A tyrosine on a short strand, close to a helix rich in valine and isoleucine, marks the site considered here on prefoldin subunit 2 from Steinernema.

The target sequence, possibly one domain of the protein, is: MMKTKSAQSTQGSVPLATVDKEKEKTVALTMANKDVNEEEAQRTVVEHFQKLRKQQQLISQLMSSLDTEIREYENVLTVIKEFEPERKCYREVSGTLICFTAAELVPLMEKIVQTQKEQKQLKRRELVEKGVEIEVYRREHNIRFLSQEEALARQQANAAPAQK

The starting nanobody is: QVQLVEYGGGSVQAGGYLRLSCVASGSTSSIFLMGWYRQAPGKERELVASIFRVGIMNYADSVKGRFTISRDNAKNTVYLQMNSLKPEDTAVYYCAAIEFRGPIKAYWGQGTQVTVSS

Backbone model:
């Protein structure tokens, strides 16, 4: 849940609340505009905002996966570097068992780690850029997140038969 | 935290084959290396084969070309296919798993008997 309360343009008749993460409670979004064409445009704006946030989450998840893989290969490197250089190790490549010495494996594994670190740096830049894109969009459209209490109050005011 | 259970041991004639499996359960996310050790009566425990989660494998000289280690990461299971078995392969076979959390920590199964008759 993102709790940003700096926007003061919120109107009392905000129609749409969306939640972008399965683990988080529903976060209601509100906008300043209120006419009929505005409601359809408002839905489109909220949908795009949630798309941007989902993209941000996917980049973050990819970075987390890269961190896990990098750590795994670095752990293997720590062990293999203690092997005798001529120690034979085997790797299956396309169904074929290929023999490498430890001395041959170290630079191959270091290359893999370096490539993963470069990919992570590219994704870090993408994450920062997406964050700026999200904040610009949020400010341009006066989007703010409702608190859990505010969202519940609006749900109760709008939905007489289903109370939680 | 990690429990290892071996399956597939037994008795077989020389020249035969067996397939061992070892299932890891519990907190397995930090395990990066699994393998098989064996101990014959009156002898020290020795490495048979090991496999890193990333697929790099090691074999003892005495089993190269006859034994094959493999791993199913989705099932947290490691296998040892033992072909062309010899009486000297008779031993208790132990599954091992290695966790790297700074210090290295090893986990062991209880072992499974393999007996190869002449």
């Amino acid at each position: 849940m993102m709790k940003t309360k700096s926007a003061q343009s919120t109107q009392g008749s905000v129609p749409l609340a969306t939640v972008d993460k399965e683990k988080e409670k529903t976060v209601a979004l509100t906008m300043a505009n209120k006419d009929v064409n505005e409601e359809e445009a408002q839905r489109t704006v909220v949908e795009h905002f949630q798309k941007l946030r989902k993209q941000q989450q996917l980049i973050s998840q990819l970075m987390s996966s890269l961190d896990t893989e990098i750590r795994e290969y670095e752990n293997v490197l720590t062990v293999i570097k203690e092997f005798e250089p001529e120690r034979k190790c085997y790797r299956e490549v396309s169904g074929t068992l290929i023999c490498f010495t430890a001395a041959e494996l170290v630079p191959l594994m270091e290359k893999i780690v370096q490539t993963q670190k470069e990919q992570k740096q590219l994704k870090r830049r993408e994450l920062v850029e997406k964050g700026v894109e999200i904040e610009v969009y949020r400010r341009e459209h006066n989007i703010r997140f409702l608190s859990q209490e505010e969202a519940l109050a609006r749900q109760q005011a709008n939905a007489a038969p289903a109370q939680k | 935290q990690v429990q290892l259970v071996e399956y597939g041991g037994g008795s077989v004639q020389a020249g035969g084959y067996l397939r061992l499996s070892c299932v890891a359960s519990g907190s397995t996310s930090s395990i990066f290396l699994m393998g098989w050790y064996r101990q014959a009566p009156g002898k020290e425990r020795e490495l048979v084969a090991s496999i890193f989660r990333v697929g790099i494998m090691n074999y003892a000289d005495s089993v190269k070309g006859r034994f094959t280690i493999s791993r199913d990461n989705a099932k947290n299971t490691v296998y040892l296919q033992m072909n062309s078995l010899k009486p000297e392969d008779t031993a208790v076979y132990y599954c091992a798993a290695i966790e790297f959390r700074g210090p290295i920590k090893a986990y062991w199964g209880q072992g499974t008997q393999v007996t190869v008759s002449s």

That tyrosine is the target's Tyr90. Numbering runs sequentially along each chain rather than following an antibody scheme, and every mutation is in the nanobody. All structures and binding effects here are computer predictions, not measurements.

## Phe52 and Phe100

The starting design is the current lead, and it has no reliable pose from which to read contacts. Does F52W+F100N, in CDR2 and CDR3, help or hurt?

Result: It is predicted to hurt. One ring grows and the other gives way to a polar amide, but the pose remains uncertain, so neither can be blamed.

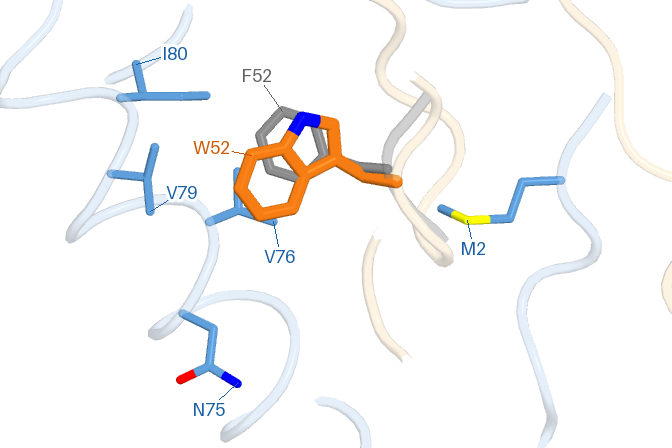
F52W near target Asn75, Val76, Val79 and Ile80, with the old side chain gray, the new one orange and target residues blue. Only one of the repeated predictions is pictured each time, with dashes for its possible hydrogen bonds; the discussion ignores those that don't recur across predictions.

## Arg53 and Tyr59

Is it true that R53W+Y59A, at two CDR2 positions with no established partners, would leave binding unaffected?

Result: No, predicted binding drops. A positive charge and a phenol ring are lost together, and without a dependable pose the cause stays open.

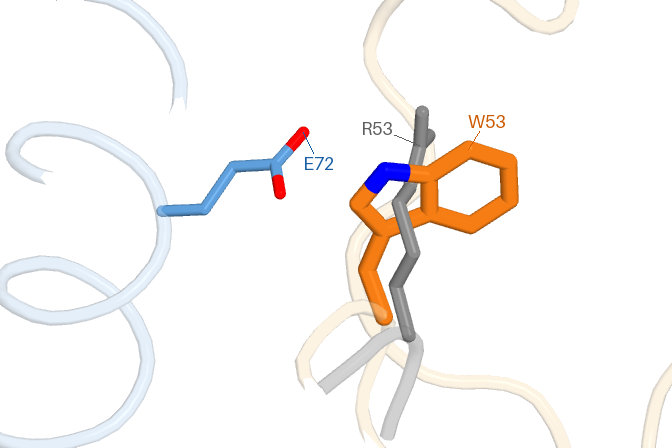
R53W beside target Glu72.

## Arg53 and Ile56

Would R53Q+I56A, which neutralizes one CDR2 side chain and shortens another, be a step backward?

Result: Yes, modelled binding worsens. Neither design settles convincingly on the target, so no particular contact explains it.

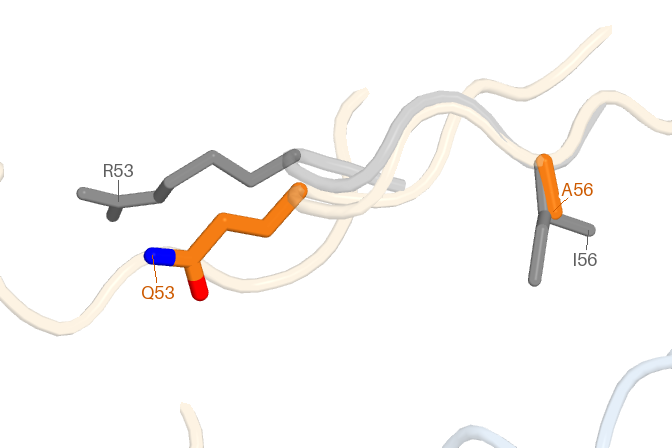
R53Q+I56A, with the old binder laid onto the new pose and no target residue close enough to draw.

## Phe52 and Arg53

Suppose F52L+R53K were present in CDR2. Would the nanobody become a poorer binder?

Result: Yes, a poorer one, by prediction. Hydrophobicity and charge are preserved, so shape may matter, although the placement is again too doubtful to say.

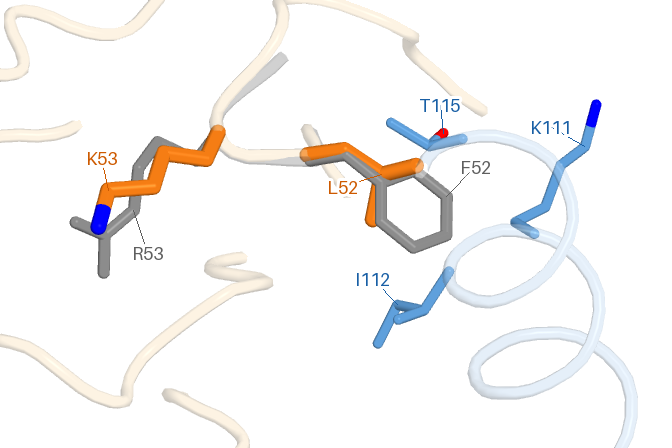
F52L+R53K near target Lys111, Ile112 and Thr115, with the old binder laid onto the new pose.

## Phe32 and Val54

F32I+V54A shrinks two hydrophobic residues, in CDR1 and CDR2. Would you keep this variant or drop it?

Result: Drop it; predicted binding suffers. Less nonpolar surface is available to bury, but no trustworthy pose supports that explanation.

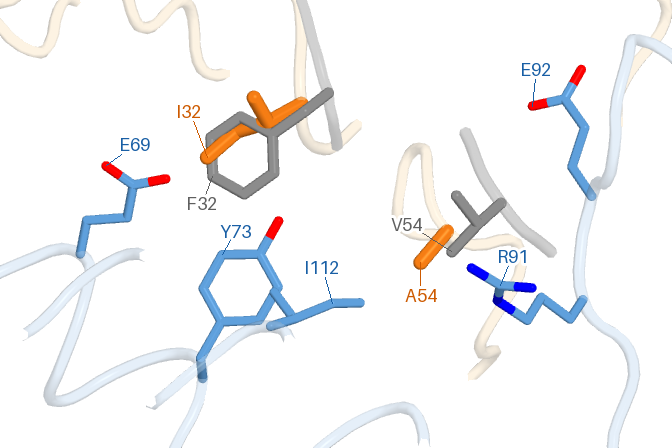
F32I+V54A near target Glu69, Tyr73, Arg91, Glu92 and Ile112, with the old binder laid onto the new pose.

## Asn58 and Tyr59

Does N58P+Y59G, at neighboring CDR2 positions with unknown contacts, help or hurt?

Result: It hurts the computed binding, and the pose stays unresolved. Proline restricts the backbone while glycine loosens it, and either might disturb this segment.

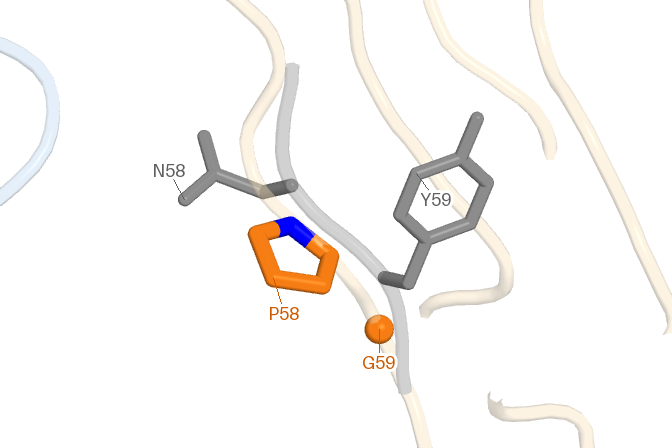
N58P+Y59G, with the old binder laid onto the new pose and no target residue within drawing range.

## Ile98 and Lys105

Is it true that I98A+K105T, at two CDR3 positions with no known partners, would leave binding unaffected?

Result: No, predicted binding rises sharply, and this variant becomes the current lead. A credible pose emerges, yet neither Ala98 nor Thr105 steadily touches the target. The smaller side chains may let CDR3 settle differently, though their contributions cannot be separated.

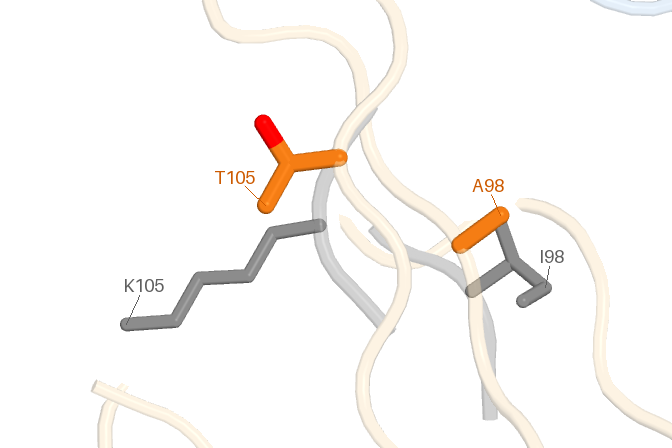
I98A+K105T, with no target residue near enough to draw.

## Phe32

In the current lead, Phe32 of CDR1 rests against the target's Asn75 and Val79. Would F32H be a step backward?

Result: Yes, modelled binding worsens greatly. His32 hydrogen-bonds to Glu72 and Asn75 and still leans on Asn75, but loses Val79, which the nanobody's Phe100 picks up. Exposed hydrogen bonds compete with water and probably cannot repay the lost hydrophobic packing.

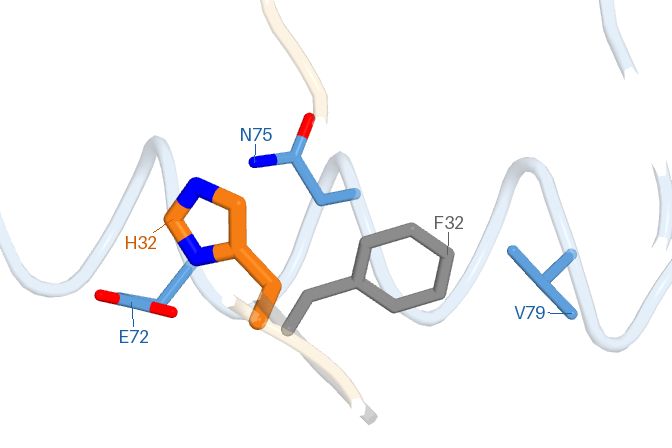
F32H with target Glu72, Asn75 and Val79.

## Val54

Val54 of CDR2 lies against the target's Tyr73. Suppose V54Q were present. Would the nanobody become a poorer binder?

Result: Yes, a far poorer one in the prediction, with no reliable pose left. A long polar side chain presumably fits badly where compact valine meets an aromatic ring.

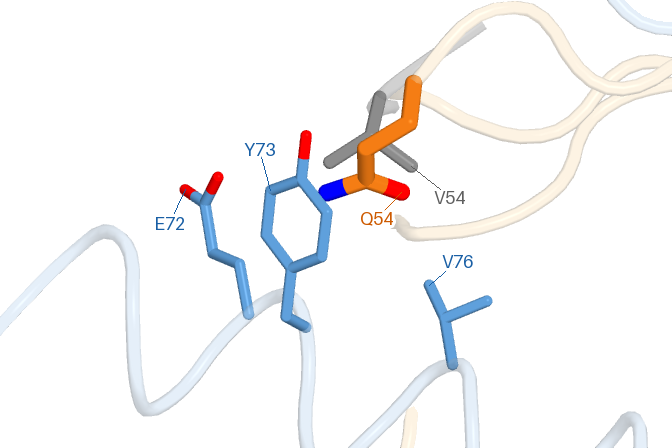
V54Q with target Glu72, Tyr73 and Val76.

## Phe32 revisited

F32W enlarges the ring that covers the target's Asn75 and Val79. Would you keep it or drop it?

Result: Drop it; predicted binding suffers badly and the pose becomes uncertain. Since histidine also fares poorly, being aromatic seems insufficient, and phenylalanine's size and nonpolar character probably both count.

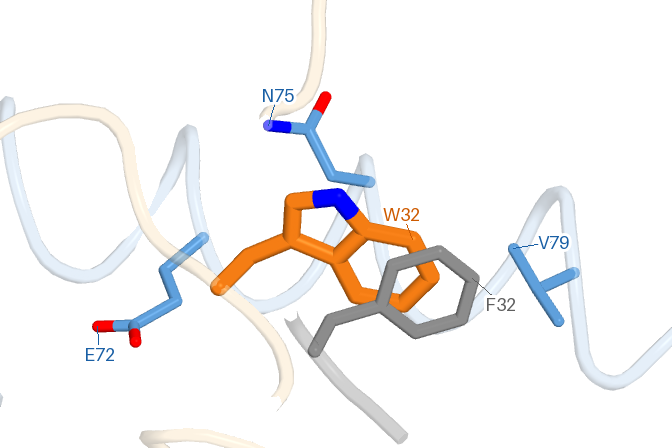
F32W with target Glu72, Asn75 and Val79.

## Ile104

Ile104 of CDR3 only grazes the target's Val79. Does I104L help or hurt?

Result: It is predicted to help, and joins I98A+K105T in the current lead. Leu104 makes no lasting target contact, while the nanobody's Met57 gains packing against Arg91. Moving the branch point away from the backbone may ease the loop and shift the fit indirectly.

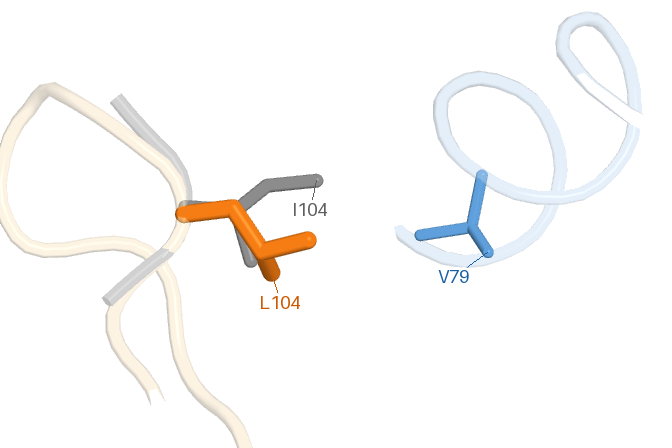
I104L beside target Val79.

## Phe32 and Phe52

Phe32 covers the target's Asn75 and Val79, and Phe52 covers Val76, Val79 and Ile80. Is it true that F32K+F52L would leave binding unaffected?

Result: No, computed binding drops steeply, and the pose is no longer dependable. Both rings leave a hydrophobic helix face and a charge arrives, a likely mismatch whose cost cannot be assigned to either mutation alone.

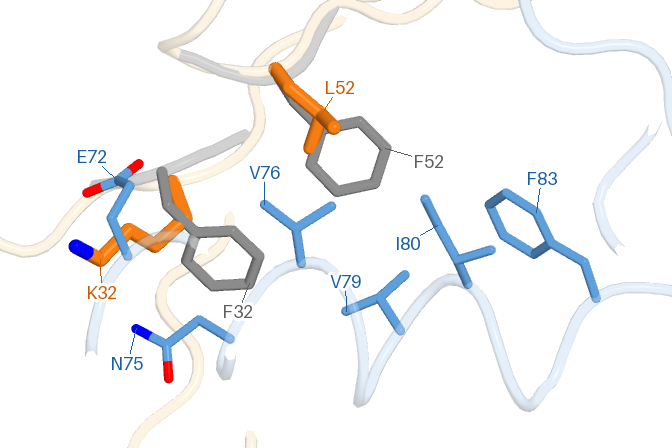
F32K+F52L laid onto the earlier design's pose, with target Glu72, Asn75, Val76, Val79, Ile80 and Phe83.

## Pro103

Pro103 of CDR3 has no consistent contact with the target. Would P103G be a step backward?

Result: No, the prediction is more like standing still, and the current lead keeps proline. Gly103 also stays clear of the target, suggesting that rigidity here matters little.

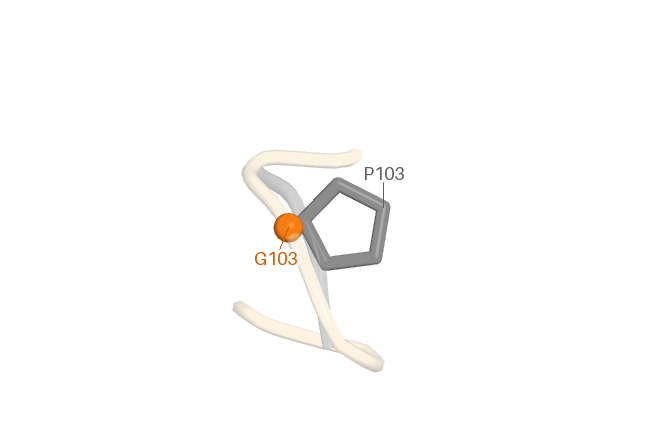
P103G, with no target residue close enough to show.

## Tyr59 and Phe100

Tyr59 sits against the target's Tyr90, and Phe100 spans Asn75, Thr78 and Val79. Suppose Y59V+F100L were present. Would the nanobody become a poorer binder?

Result: Yes, it is expected to be poorer. Val59 still touches Tyr90, and Leu100 keeps Asn75 and Thr78 but misses Val79. Reduced coverage at either position could be responsible.

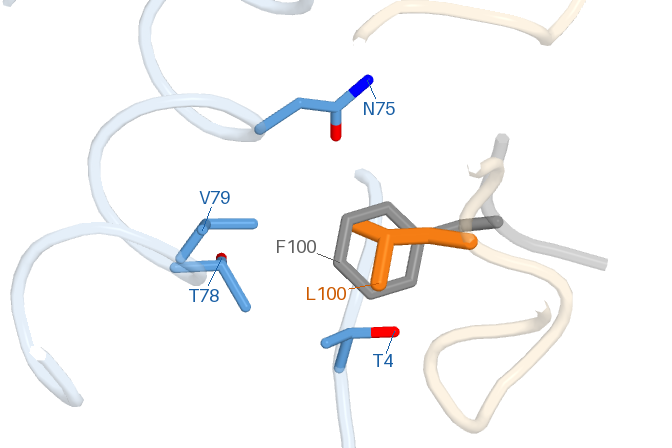
F100L with target Thr4, Asn75, Thr78 and Val79.

## Met57 and Leu104

Met57 of CDR2 forms a backbone-to-backbone hydrogen bond with the target's Tyr90 and packs against Tyr90, Arg91 and Leu97, while Leu104 has no stable contact. Would you keep M57I+L104I or drop it?

Result: Drop it; predicted binding suffers heavily. Ile57 retains the hydrogen bond and Tyr90 packing but loses Arg91 and Leu97. Ile104 brushes Thr78 and Val79, and the nanobody's Phe100 loses Thr78. Isoleucine probably lacks methionine's reach, but undoing the favorable I104L may contribute too.

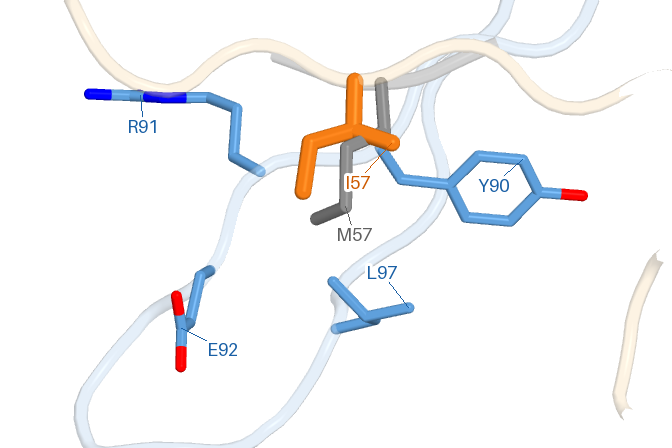
M57I with target Tyr90, Arg91, Glu92 and Leu97.

## What the target wants

The best design carries I98A+I104L+K105T. It is predicted to bind far better than the start, with a moderately confident interface.

Its sequence is: QVQLVEYGGGSVQAGGYLRLSCVASGSTSSIFLMGWYRQAPGKERELVASIFRVGIMNYADSVKGRFTISRDNAKNTVYLQMNSLKPEDTAVYYCAAAEFRGPLTAYWGQGTQVTVSS

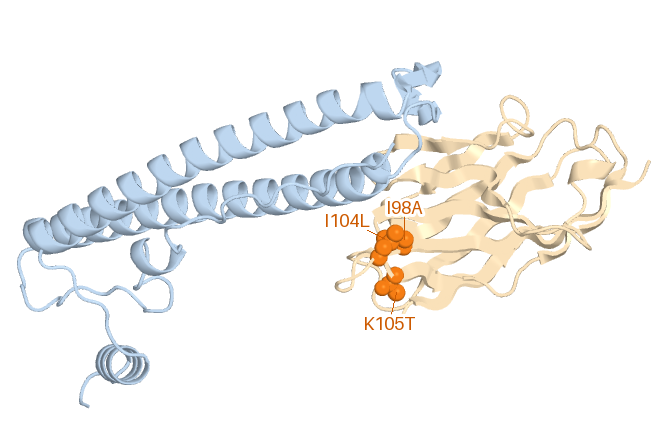
The final complex, with the target pale blue, the binder pale orange and side chains that differ from the start as orange spheres.

Along the target helix, the predictions favor nonpolar packing: the nanobody's Phe32, Phe52 and Phe100 converge on Val79, and compact Val54 meets Glu72 and Tyr73. Arg53 supplies a positive charge for a salt bridge to Glu72, while hydrophobic Ile56 covers the target's Leu105 and Met109.

Along the strand, they favor long, flexible Met57, pairing its backbone with Tyr90 and reaching Arg91 and Leu97. The nanobody's Tyr59 and framework Lys64 also lean on Tyr90, and Asn58 touches Phe83 and hydrogen-bonds to the backbone of Lys88. Of these interface positions, only 32 and 54 are tested singly, so the other preferences are less certain.

In CDR3, the predictions favor Ala98 with Thr105, plus Leu104, although none steadily touches the target. They argue against polar or oversized replacements at 32, a long polar residue at 54, and trading the rings over Val79 for smaller side chains.